User: The target is a MarR-family DNA-binding transcriptional regulator from Betaproteobacteria.

Target sequence: MPTAKSSKPRKRPVAAAPEPAASPERAPSSPHGTAAWLAVVRAYNLCDAVMTGRLAAIGLRVGEHEVLATVATTPGITQQALAARCFVAKSGVSMLLSQMEAKGWVRRDSDGADARVRRLTLTGDGMAVAQQCLAIQAEVVEAMVAPASAGELATLAELMNRASVVLEELRAGLRN

Starting minibinder: SKSFEELLRNALKYKGRFSDFFQLFLIVAAVKSGSKEDIEALEKNADKLSSFARLFLEYKKKQ

Expert: Every structure and outcome here is a computed prediction, with nothing measured in a lab.

User: What does R17→A + S51→G do to the binder?

Expert: The pair is predicted to be neutral, so the starting design stays. R17 forms a salt bridge with target D48 and a hydrogen bond with T52, while binder S51 hydrogen-bonds to target T70. Neither replacement has a polar side chain, but the variant cannot be placed reliably, so contacts don't explain the tie.

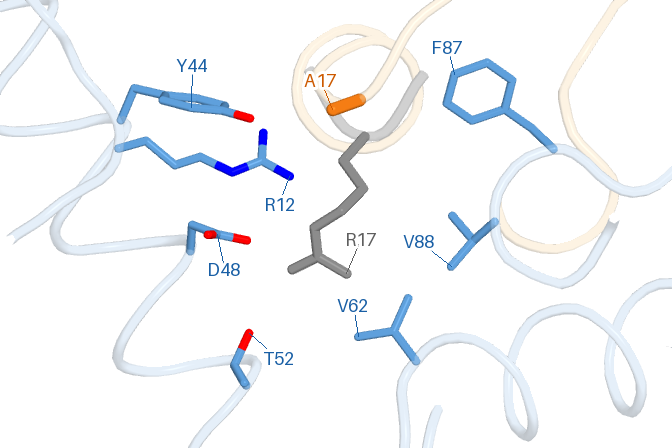
R17→A overlaid on the earlier pose near target D48, T52 and V62, with the old side chain gray, the new one orange and target residues blue. Here and below, any dashes link polar atoms that lie close in one sampled model; the text follows the consensus of the predictions, so the two can differ.

User: What about F52→S?

Expert: It ranks far higher and becomes the best design so far. The phenylalanine lies against target H65, E66 and A69, whereas serine hydrogen-bonds to target Q137. A small side chain may suit this partly polar spot better than a bulky ring.

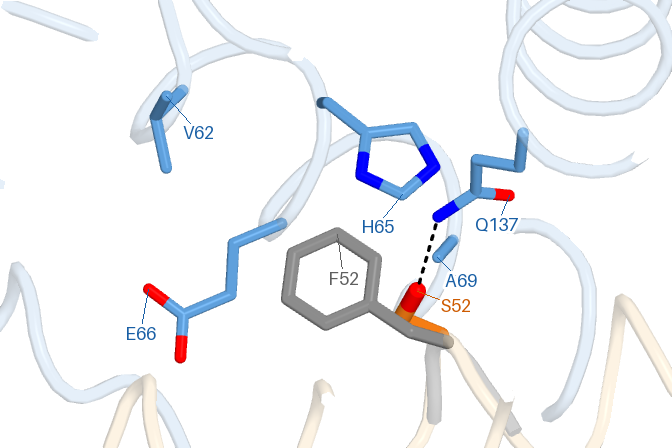
F52→S with target H65, E66, A69 and Q137.

User: Building on that, L55→Y + Y59→R?

Expert: This is expected to be a much weaker binder and is dropped. L55 nestles among target A69, A72, T73 and L134, and binder Y59 also touches L134. The variant's placement is uncertain; extra bulk, new charge or both may disturb this largely nonpolar patch.

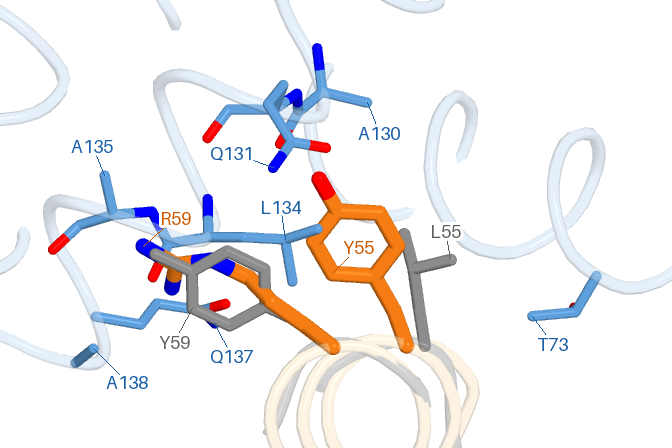
L55→Y + Y59→R overlaid on the earlier pose near target T73, L134 and A138.

User: And L55→K alone?

Expert: It scores far below the best design so far, so leucine stays. No dependable pose emerges, but the patch around target A69 and L134 probably offers little to compensate for burying lysine's charge.

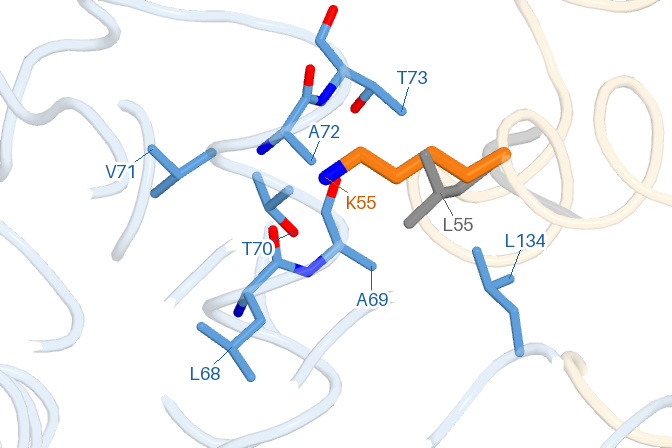
L55→K overlaid on the earlier pose near target A69, A72, T73 and L134.

User: How does F56→V + K60→Q fare?

Expert: It is predicted to be strongly deleterious and is discarded. F56 rests on target L134, Q137 and A138, and binder K60 pairs with the opposite charge of target E142. Losing the ring or the salt bridge could matter, though the new contacts are too uncertain to read.

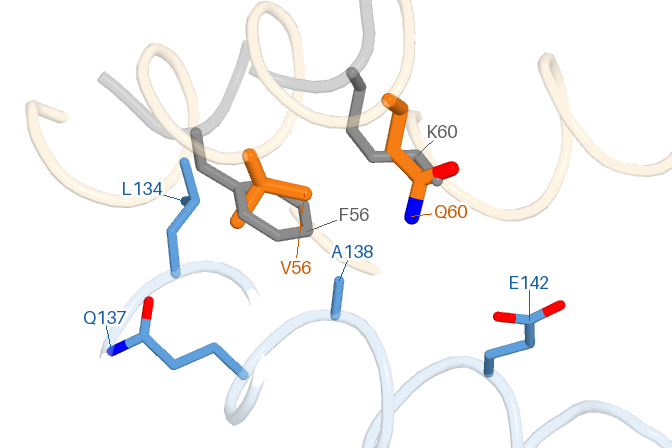
F56→V + K60→Q with target L134, Q137, A138 and E142.

User: What if the only mutation is F56→H?

Expert: The design ranks lower, and phenylalanine remains. Histidine still meets target L134 and A138 but no longer Q137. Its smaller, more polar ring probably covers this helix surface less well.

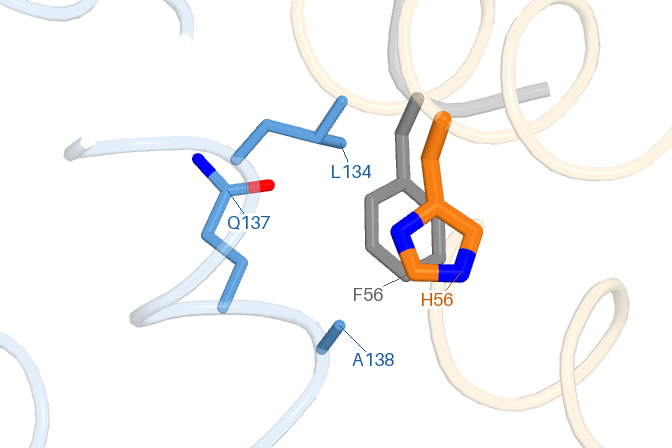
F56→H with target L134, Q137 and A138.

User: And R54→L?

Expert: It ranks about level and isn't kept. Arginine touches target T73 and sits near the like charge of target R85. Leucine preserves the T73 contact without the charge, which suggests that any repulsion costs little.

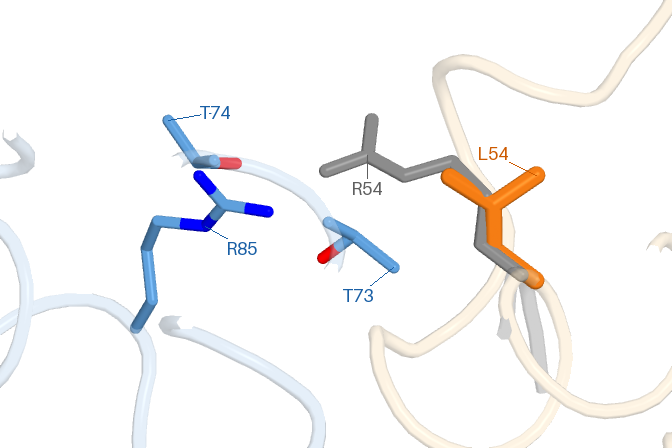
R54→L with target T73, T74 and R85.

User: What happens with F21→V + K32→G?

Expert: This step is expected to reduce affinity sharply and is rejected. F21 leans on target Y44, while binder K32 hydrogen-bonds to the backbone of target V145, A146 and A148. Valine has less reach and glycine has no side chain, so either loss could be responsible; there is no trustworthy pose to consult.

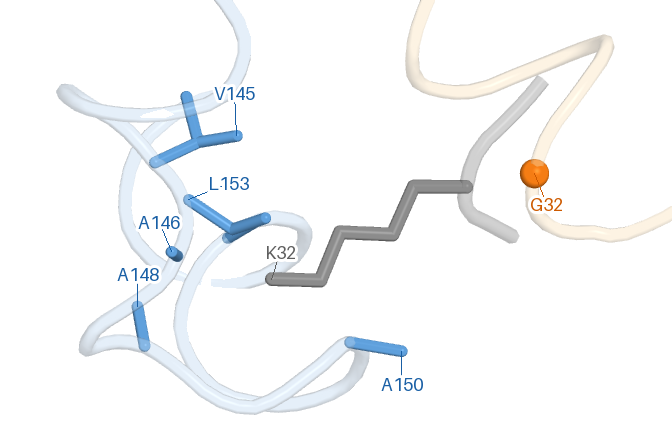
K32→G with target V145, A146 and A148.

User: How about F22→I?

Expert: It is predicted to be beneficial and is carried forward. Neither residue contacts the target consistently at this stage. Elsewhere, binder L7 loses target N161 and binder R54 loses target T73, so the contacts leave the gain unexplained.

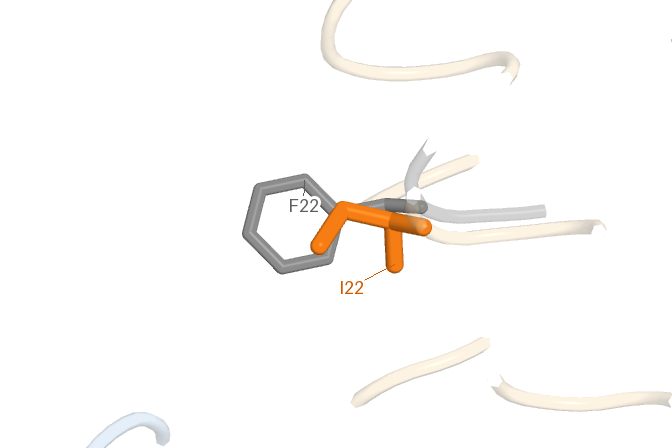
F22→I, with no target residue close enough to be drawn.

User: Next, L7→K + L55→M?

Expert: Together they score far above the best design so far, and both are kept. L7 touches target A157, whereas lysine lies against target A154 and E158 and forms a salt bridge with the latter. M55 keeps leucine's partners, plausibly because it is also nonpolar and can flex to fit. Binder I22 now reaches target A157 and M160, while binder V28 leaves target V141 and E142. The salt bridge is an appealing explanation, but neither mutation is tested alone.

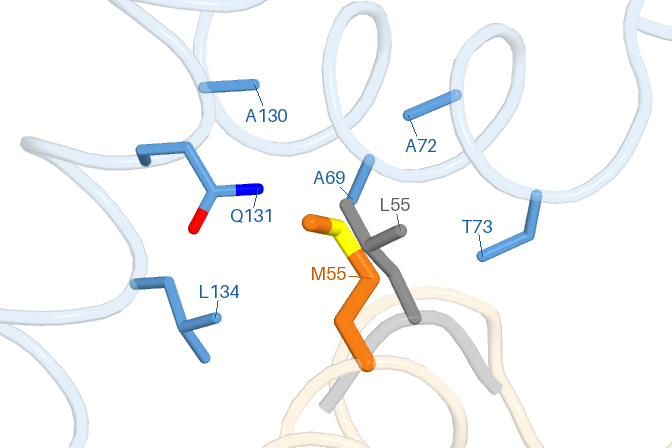
L55→M with target A69, A72, T73 and L134.

User: What about N10→M + R17→M + F18→D + F56→Q?

Expert: The combination ranks far lower and is set aside. M10 stays by target N161, M17 stays on target Y44, and Q56 keeps target A138 while adding a hydrogen bond to Q137. However, binder F18 covers target Y44 and M160, whereas aspartate only grazes target S164. Trading that ring for a charge is a likely cost, though the effects cannot be separated.

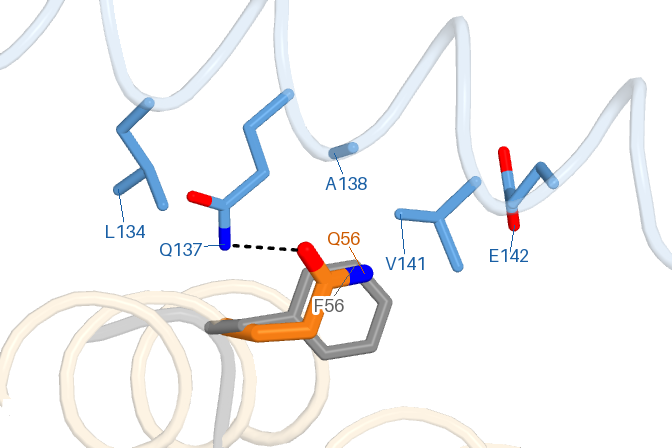
F56→Q with target L134, Q137 and A138.

User: Does F25→M change anything?

Expert: It is expected to reduce affinity greatly, so F25 stays. The ring sits among target M144, V145, L153, L156 and M160, and methionine retains only L156. Being nonpolar seems insufficient here: the site apparently needs a broad side chain to fill it.

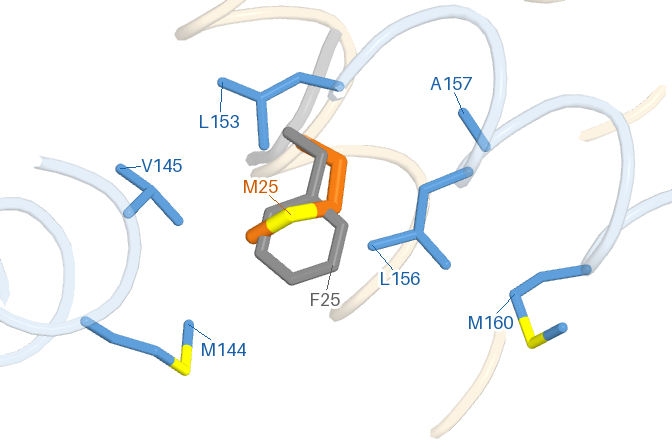
F25→M with target M144, V145, L153, L156 and M160.

User: And S51→F + F56→W?

Expert: That pair scores far below the best design so far and is dropped. Position 51 gives up hydrogen bonds to target T70 and R85, instead meeting target A72, T73 and M127, with a backbone hydrogen bond to T73. Position 56 moves from target A138 to V141 and E142. Binder F18 and F25 both lose target M160, suggesting that the added bulk shifts the binder.

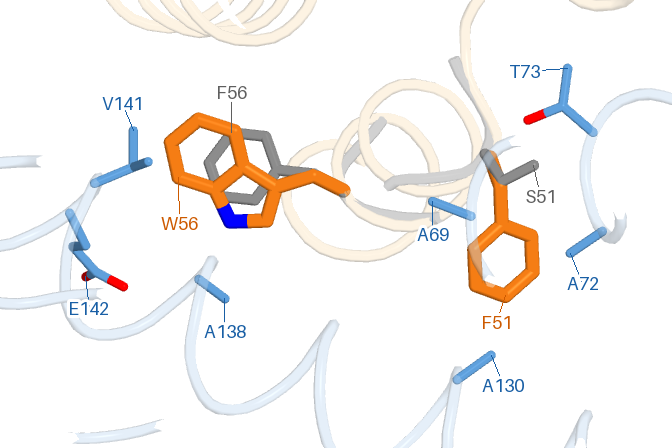
S51→F + F56→W near target A72, T73, V141 and E142, with the old binder overlaid on the new pose.

User: What does R17→F + A29→M give?

Expert: A much weaker binder is expected, so neither is kept. R17 lies against target Y44, and binder A29 fits against target A150 and A154. Methionine may crowd that close approach, or the ring may suit position 17 poorly, but the variant's pose is too uncertain to tell.

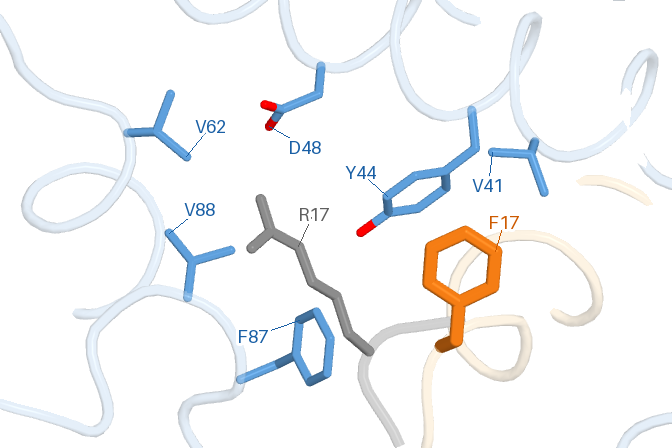
R17→F with target Y44, D48, F87 and V88.

User: How does K7→N compare?

Expert: It is predicted to be highly deleterious, and lysine stays. Asparagine still touches target E158 and makes backbone-mediated hydrogen bonds with target A154 and N161, but the salt bridge disappears. Binder F25 also loses target M160. Lysine's charge and reach seem to matter more than the added hydrogen bonds.

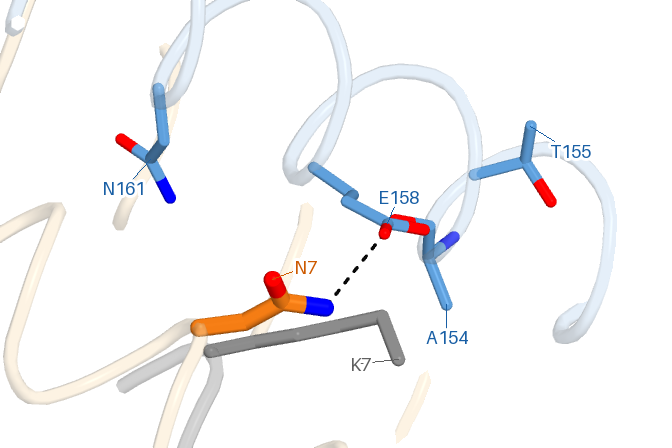
K7→N with target A154, E158 and N161.

User: What about K2→L + G16→N + V28→S + F56→Y?

Expert: This step is expected to enhance affinity, and all four mutations are carried forward. L2 reaches target E158, where K2 had no consistent partner. G16 only brushes target F87, whereas N16 hydrogen-bonds to target E168. S28 keeps target V145 but loses L153, and Y56 adds target V141 to its contact with A138. The new loop contacts and wider ring coverage may each help, but none can be credited alone.

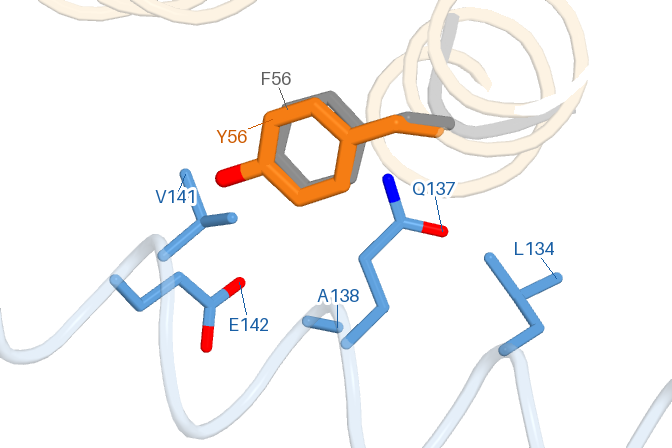
F56→Y with target L134, A138 and V141.

User: And Y14→E + M55→F?

Expert: The pair ranks lower and isn't adopted. Y14 rests on target V165 and E168, whereas glutamate brings a like charge close to E168. F55 keeps methionine's partners and adds target A130, while binder R54 comes near target R85. Repulsion is a plausible cause, though the larger ring may contribute.

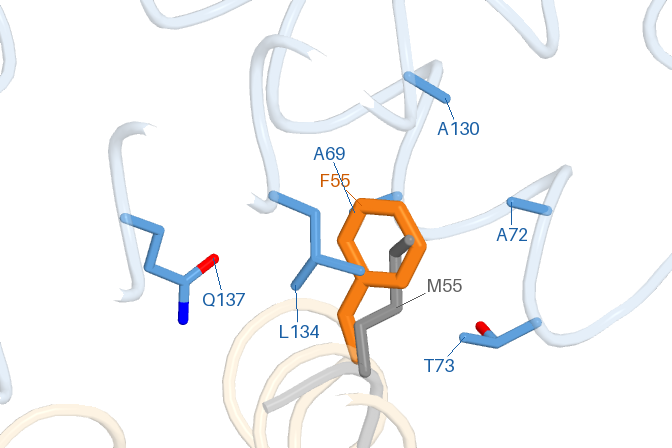
M55→F with target A69, A72, T73, A130 and L134.

User: Which design is best overall?

Expert: The one carrying K2→L + L7→K + G16→N + F22→I + V28→S + F52→S + L55→M + F56→Y. It ranks far higher than the start, and its interface is predicted with confidence.

Final sequence: SLSFEEKLRNALKYKNRFSDFIQLFLISAAVKSGSKEDIEALEKNADKLSSSARMYLEYKKKQ

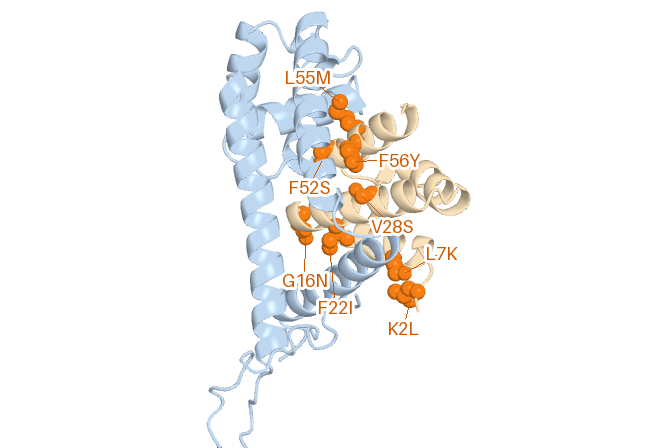
The final complex, with the target pale blue, the binder pale orange and side chains that differ from the start as orange spheres.

User: So what does this target want from a binder?

Expert: The predictions favor a hydrophobic core on the binder's second helix, with F18, F21, I22 and F25 gathered around target M160 and extending to Y44, M144 and L153. The case for a broad ring is clearest at position 25. Nearby, binder A29 fits against target alanines and binder K32 bonds to the target backbone, although neither is tested alone.

On the fourth helix, they favor small polar serines at 51 and 52, leucine or methionine at 55, and phenylalanine or tyrosine at 56. Binder Y59 covers target L134, and binder K60 pairs with target E142. Elsewhere, lysine is preferred at 7 beside target E158, even though the final model shows packing there without the salt bridge. Position 54 accepts arginine or leucine.

The predictions argue against lysine at 55, methionine at 25, histidine at 56, asparagine at 7 and phenylalanine at 52. More tentatively, since the evidence comes from combined mutations, they disfavor acidic residues at 14 or 18, trimming 21 or 32, added bulk at 29 or 51, and tryptophan at 56.